Interviewer: Which surface does this antibody Fv cover on its target, the XRE-family helix-turn-helix domain of a DNA-binding transcriptional regulator from Pseudomonadota?

The target sequence is: MKPRTLTADERETALMALLRQLIQGNLTEGQLLRTLRREVLSLSQGDYADLVGISRRTLSDIERDTGNASLATMNRVFRPLGLRVGVLPRQPALLGRLLAEDGKQIEPTKKGN

The starting design is: VH: QVQLVQSGAEVKKPGASVKVSCKASGYTNTSNFMHWVRQAPGQGLEWMGRINIDEGYTKYAPRLQDRVTMTRDTSTSTVYMELSSLRSEDTAVYYCARDDLYGIAYWGQGTTVTVSS VL: DVVMTQSPLSLPVTLGQPASISCKSSQSLQLGFGFYHLNWFQQRPGQSPRRLIYWEKNRSSGVPDRFSGSGSGTDFTLKISRVEAEDVGVYYCMQDVQATNTFGQGTRLEIK

The two are predicted to dock like this:
Amino acid sequence: MKPRTLTADERETALMALLRQLIQGNLTEGQLLRTLRREVLSLSQGDYADLVGISRRTLSDIERDTGNASLATMNRVFRPLGLRVGVLPRQPALLGRLLAEDGKQIEPTKKGN
Amino acid sequence: QVQLVQSGAEVKKPGASVKVSCKASGYTNTSNFMHWVRQAPGQGLEWMGRINIDEGYTKYAPRLQDRVTMTRDTSTSTVYMELSSLRSEDTAVYYCARDDLYGIAYWGQGTTVTVSS
Amino acid sequence: DVVMTQSPLSLPVTLGQPASISCKSSQSLQLGFGFYHLNWFQQRPGQSPRRLIYWEKNRSSGVPDRFSGSGSGTDFTLKISRVEAEDVGVYYCMQDVQATNTFGQGTRLEIK
Repeated sequence: MKPRTLTADERETALMALLRQLIQGNLTEGQLLRTLRREVLSLSQGDYADLVGISRRTLSDIERDTGNASLATMNRVFRPLGLRVGVLPRQPALLGRLLAEDGKQIEPTKKGN
Repeated sequence: QVQLVQSGAEVKKPGASVKVSCKASGYTNTSNFMHWVRQAPGQGLEWMGRINIDEGYTKYAPRLQDRVTMTRDTSTSTVYMELSSLRSEDTAVYYCARDDLYGIAYWGQGTTVTVSS
Repeated sequence: DVVMTQSPLSLPVTLGQPASISCKSSQSLQLGFGFYHLNWFQQRPGQSPRRLIYWEKNRSSGVPDRFSGSGSGTDFTLKISRVEAEDVGVYYCMQDVQATNTFGQGTRLEIK
């Protein structure tokens, strides 16, 4: 089934579902980027690469989980999606505890110090 | 703290070129873009373009793309903007500006370029 | 290119009173998620610009909470709840929804 043009709420729902797959280890960062670009934003690799200021080859490498993208580049390519690269617990039990507490508001804002 | 320090003021004649430098120091964990923004006397801000410092990839404002060139020297953390075929309307303060995670956030002190006939 | 139109271009305000600056874009500043690629900058006399607001409503670090942003679609507003003497300057909106960024014309805020 091909997706129709999504509303803003539907796009957010799709993003959250994909982020859960990423966190569960069922999706890579490259696969996440490609899916959001193609199926949610409907942008070509060329148009997206121009938007984020990298070569199309660099974008293709990132989407295929190859290459040597720096942290700055990864944050760049995720910025139009409202995402940034960060650290998460590697230990599944700890990650599960973090997500279970998500029903309480996790404060994402910067703190002094 | 991110700091952007620009080269000094310049006086040029019409038809000449000018090359302004912007040296970056300090930490940023998010951005490999430098932007150039100019401001004619008494006028608003005009975005001129940007350069990806790591790859050298550029995007220029359509009005300027035939006359502007942006380059970088990664060994000195310095970005350059060159504007050719200068006219009196190019008299302005030229700012470099750098992104954080969300967009343009850090600004240089500005470089005054005066084009006098 | 996305055209950004500010109003008013000149805004005299009495100290302690609110101020409101409008910015309209020629097209949506949303790429499809629930935030807008709209920034507000302040330029005090003789100084470089300073970012106040990113993504339509998020204050940059160190920006007083009397500054707030709002809007949706193509219509955006910067509000100052109580104008202080240090707020004198020119305010610019800017879009970065596209690779080519564009600024509004600026709104000069003055104390009358």

Designer: The heavy chain covers a loop around Gly53 and a helix bearing Arg76 and Arg79, while the light chain reaches a hydrophobic patch around Leu81. All structures and effects on binding here come from computation, not experiment. H: and L: mark the antibody's heavy and light chains, unprefixed residues are the target's, and numbering runs sequentially along each chain.

Interviewer: What happens with phenylalanine in place of H:Tyr102 and aspartate in place of L:Leu31?

Designer: The variant is far less likely to bind, by the model, and has no reliable placement on the target. Originally, the CDR-H3 tyrosine grazes Arg79 and Arg84, and the CDR-L1 leucine lies near Arg11, Leu41, Leu51 and Pro80. A charge in that mostly nonpolar setting may be costly, but neither mutation is isolated. The starting design remains the template, the design each trial builds on.

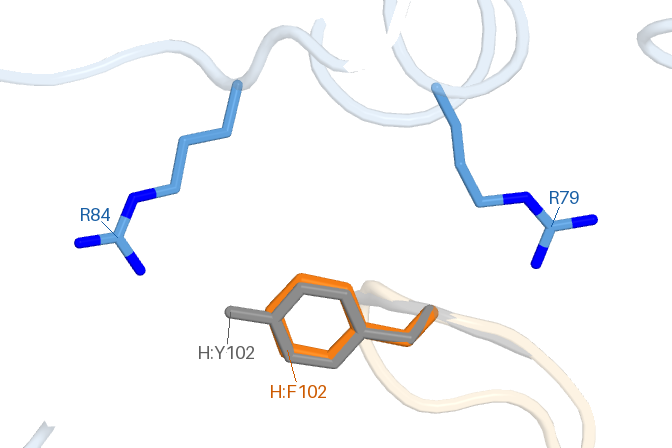
Phenylalanine (orange) in place of H:Tyr102 (gray), overlaid on the earlier pose, with target residues Arg79 and Arg84 (blue). These views use one predicted model apiece and draw its polar contacts as dashes; the description keeps to bonds found in a majority of the models.

Interviewer: And tyrosine in place of both L:Phe35 and L:Ala99?

Designer: That is computed to be strongly unfavorable, again without a trustworthy pose. In the template, L:Phe35 rests against Leu81 and Gly82, and L:Ala99 against Asp50. Either the added hydroxyl or the new ring may fit poorly.

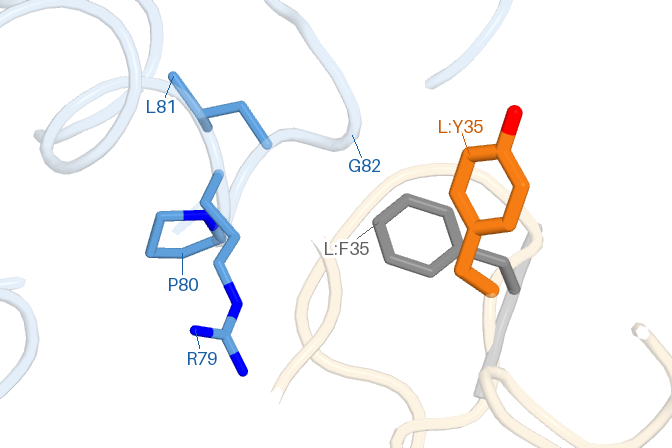
Tyrosine in place of L:Phe35, with Arg79, Pro80, Leu81 and Gly82.

Interviewer: What about asparagine in place of L:Gly34?

Designer: By the model, this design is more likely to bind. The CDR-L1 glycine has no lasting contact, whereas asparagine meets Ala8 and hydrogen-bonds to Asp9, plausibly giving the loop a polar foothold. H:Asn29 also gains a backbone hydrogen bond with Ala72. This becomes the template.

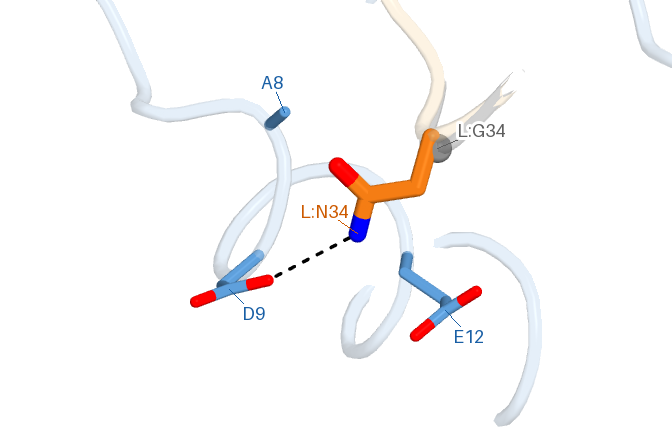
Asparagine in place of L:Gly34, with Ala8, Asp9 and Glu12.

Interviewer: How does asparagine in place of H:Glu55 fare?

Designer: It is computed to be about neutral, so the template stays. In CDR-H2, glutamate lies against Ile54 and hydrogen-bonds to Thr58 and the Ser55 backbone. The shorter asparagine bonds to the Gly53 backbone instead, which may compensate.

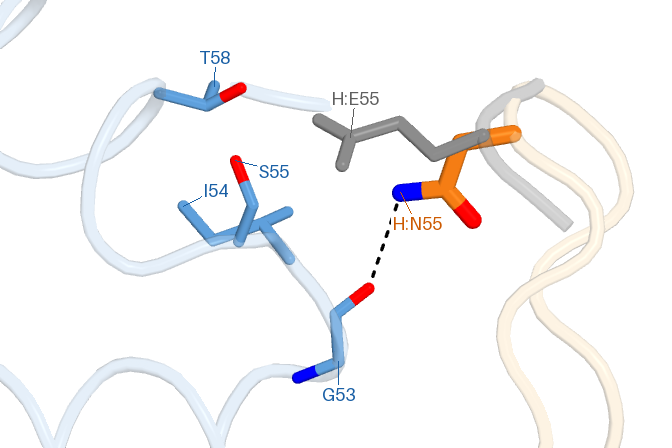
Asparagine in place of H:Glu55, with Gly53, Ile54, Ser55 and Thr58.

Interviewer: And tyrosine in place of H:Phe33?

Designer: Binding is about as likely as before, by the model. Either ring in CDR-H1 sits against Gly53 and Arg76. Tyrosine adds contact with Val52 and a hydrogen bond to its backbone, perhaps only repaying the cost of taking the hydroxyl out of water. Phenylalanine stays.

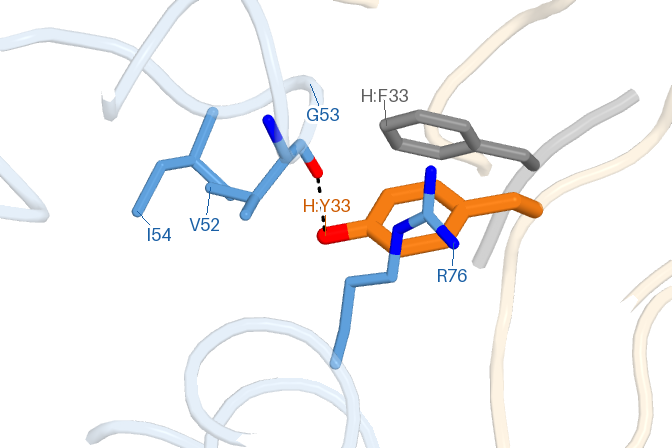
Tyrosine in place of H:Phe33, with Val52, Gly53, Ile54 and Arg76.

Interviewer: What does asparagine in place of H:Asp99 do?

Designer: The mutation is computed to be unfavorable and is dropped. This CDR-H3 aspartate forms salt bridges with Arg76 and Arg79, while asparagine only brushes Arg79. Since their shapes are similar, the missing charge is the likely cause.

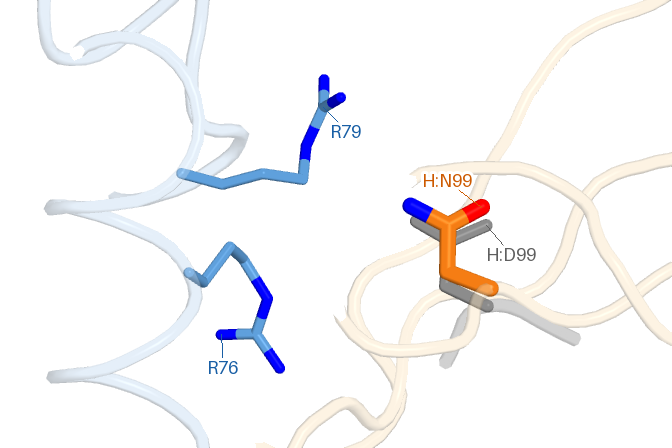
Asparagine in place of H:Asp99, with Arg76 and Arg79.

Interviewer: What about phenylalanine in place of H:Asn29?

Designer: The model finds binding about equally likely, and the template stands. Both residues touch Leu71 from CDR-H1 and make a backbone-to-backbone hydrogen bond with Ala72, which needs no particular side chain.

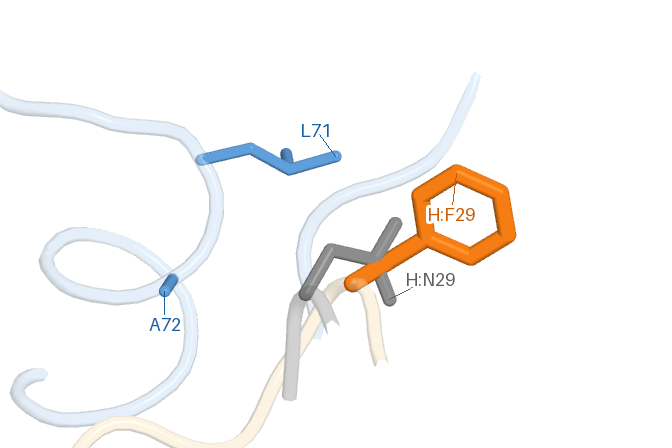
Phenylalanine in place of H:Asn29, with Leu71 and Ala72.

Interviewer: And valine in place of H:Gly103?

Designer: That design is less likely to bind, by the model, so glycine stays. Both residues only skim Arg79, leaving no direct explanation. Elsewhere, some contacts form, but H:Asn29 loses Leu71 and Ala72, and H:Leu101 loses Arg84. A branched residue may reshape CDR-H3 and shift the fit.

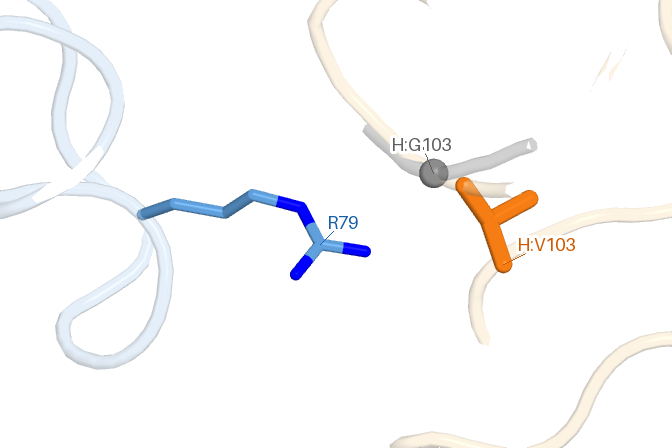
Valine in place of H:Gly103, with Arg79.

Interviewer: The next trial has phenylalanine in place of H:Leu101 and proline in place of L:Asn34. What follows?

Designer: Together they are computed to be unfavorable, and neither is kept. Phenylalanine retains leucine's contacts with Asn75 and Arg84. Proline lies against Ala8 and Glu12 but cannot donate the hydrogen bond to Asp9. That loss is a plausible cause, though either mutation could contribute.

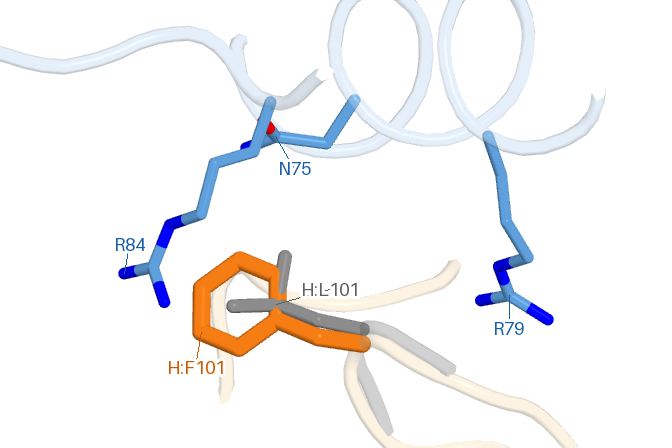
Phenylalanine in place of H:Leu101, with Asn75, Arg79 and Arg84.

Interviewer: How about valine in place of H:Ser31, with leucine in place of H:Asn52?

Designer: By the model, the pair makes binding less likely, so the template is unchanged. Serine hardly reaches Ala72, while asparagine hydrogen-bonds to the Gly53 backbone. Both replacements lean on Arg76 instead, and its salt bridge with H:Asp99 disappears. Trading polar bonds for greasy contact with a charged residue may explain the combined result.

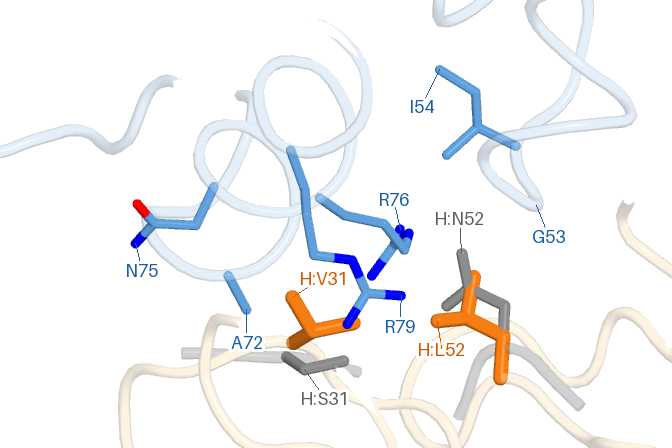
Valine in place of H:Ser31 and leucine in place of H:Asn52, with Gly53, Ala72 and Arg76.

Interviewer: And aspartate in place of H:Tyr102?

Designer: It is computed to be favorable and joins the template. Tyrosine only grazes Arg79, whereas aspartate hydrogen-bonds to it through its own backbone. H:Lys59 and L:Ala99 settle against Asp50, although the salt bridge from H:Asp99 to Arg79 is among the contacts lost. The same backbone bond appears in unfavorable variants, so added negative charge near the arginines may matter more.

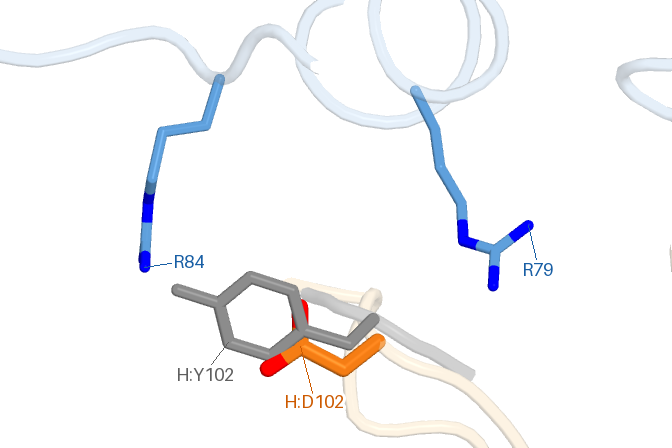
Aspartate in place of H:Tyr102, with Arg79 and Arg84.

Interviewer: What comes of tyrosine in place of H:Arg50 and aspartate in place of L:Trp55?

Designer: The result is more likely to bind, by the model, and both are carried forward. Arginine's hydrogen bonds to the Asp50 and Leu51 backbone give way to a ring resting on Gly53. In CDR-L2, tryptophan brushes Arg79, and aspartate has no stable contact. Elsewhere, a few contacts go, but H:Asp54 bonds to Ser70, H:Asp99 regains its Arg79 salt bridge, and the H:Asp100 backbone bonds to Arg79. Both mutations make the binder more negative, which may suit this arginine-rich face, but their contributions cannot be separated.

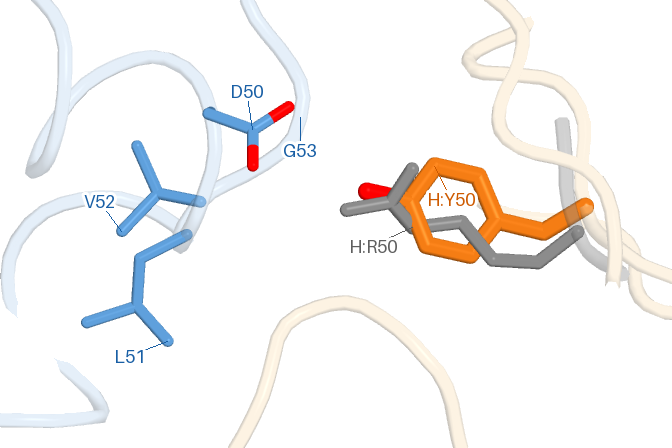
Tyrosine in place of H:Arg50, with Asp50, Leu51, Val52 and Gly53.

Interviewer: And glutamine in place of H:Asn29, with leucine in place of H:Asp54?

Designer: The computed effect is roughly neutral, and neither is adopted. Both amides make only glancing contact with Ala72. Leucine gives up aspartate's hydrogen bonds to Ser70 and Thr73, suggesting that these are dispensable or their loss is offset.

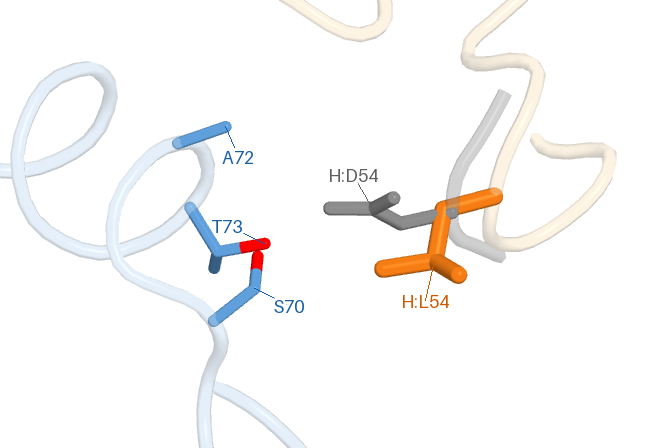
Leucine in place of H:Asp54, with Ser70, Ala72 and Thr73.

Interviewer: What about tryptophan in place of H:Tyr57?

Designer: Binding becomes far less likely, by the model, so tyrosine stays. Both CDR-H2 rings cover Gly53 and Ile54, but tryptophan extends to Ser55 and loses the hydrogen bond to Asp50. That loss and the extra bulk may be responsible, though the contacts hardly explain so large an effect.

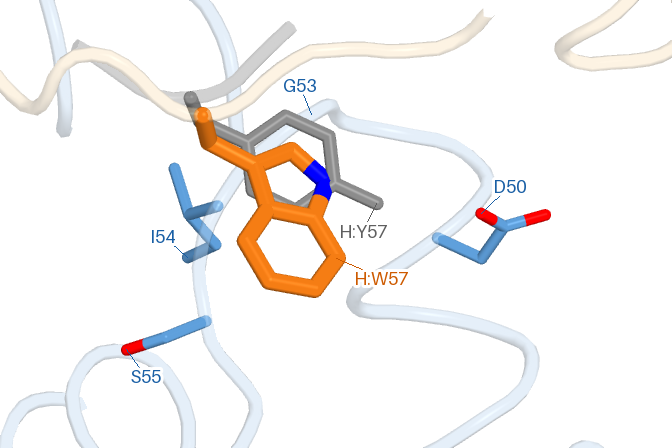
Tryptophan in place of H:Tyr57, with Asp50, Gly53, Ile54 and Ser55.

Interviewer: And glutamate in place of L:Ser61?

Designer: It is computed to make little difference and is not kept. Serine skims Asn113, and glutamate skims Lys110 and Lys111. This terminal stretch may be too mobile for a lasting salt bridge.

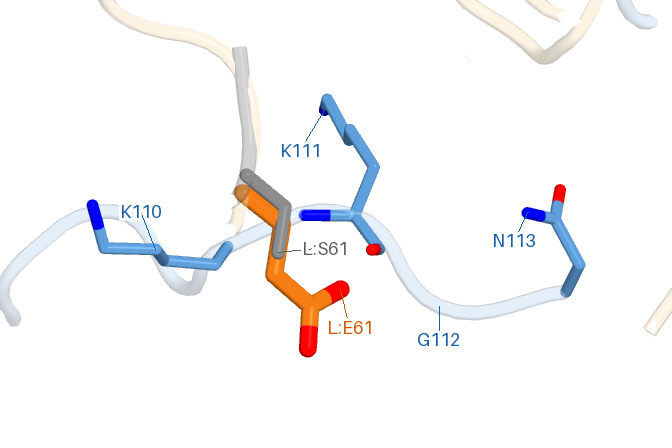
Glutamate in place of L:Ser61, with Lys110, Lys111, Gly112 and Asn113.

Interviewer: Which design is best overall?

Designer: It has asparagine in place of L:Gly34, aspartate in place of both H:Tyr102 and L:Trp55, and tyrosine in place of H:Arg50. By the model, it is far more likely to bind than the start, and its interface is confidently predicted.

Its sequence is: VH: QVQLVQSGAEVKKPGASVKVSCKASGYTNTSNFMHWVRQAPGQGLEWMGYINIDEGYTKYAPRLQDRVTMTRDTSTSTVYMELSSLRSEDTAVYYCARDDLDGIAYWGQGTTVTVSS VL: DVVMTQSPLSLPVTLGQPASISCKSSQSLQLGFNFYHLNWFQQRPGQSPRRLIYDEKNRSSGVPDRFSGSGSGTDFTLKISRVEAEDVGVYYCMQDVQATNTFGQGTRLEIK

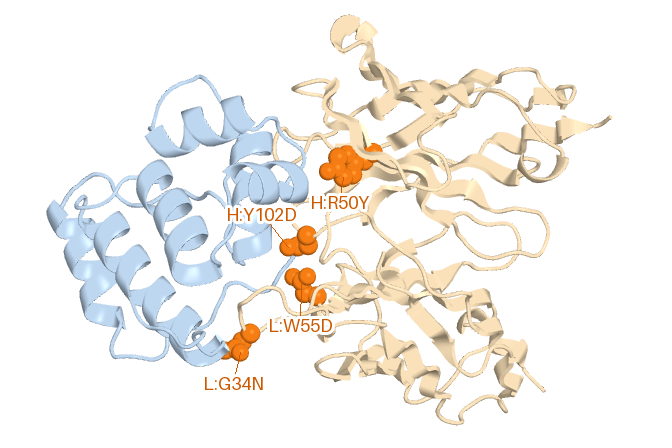
The final complex, with the target pale blue, the binder pale orange and the changed side chains as orange spheres.

Interviewer: So what does this target want from a binder?

Designer: The predictions favor aromatic rings at L:Phe33 and L:Phe35 on the patch around Leu81, beside a hydrogen-bond donor, L:Asn34, facing Asp9 and Glu12. Around Gly53, they favor rings at H:Phe33, H:Tyr50 and H:Tyr57, with polar partners for the target backbone at H:Asn52 and H:Glu55, and H:Lys59 pairing with Asp50. Near the arginines, they favor an acidic CDR-H3 with H:Asp99 and H:Asp102. They disfavor neutralizing H:Asp99 or enlarging H:Gly103 or H:Tyr57 and, less certainly because the mutations come in pairs, putting a charge at L:Leu31 or nonpolar residues at H:Asn52 and L:Asn34.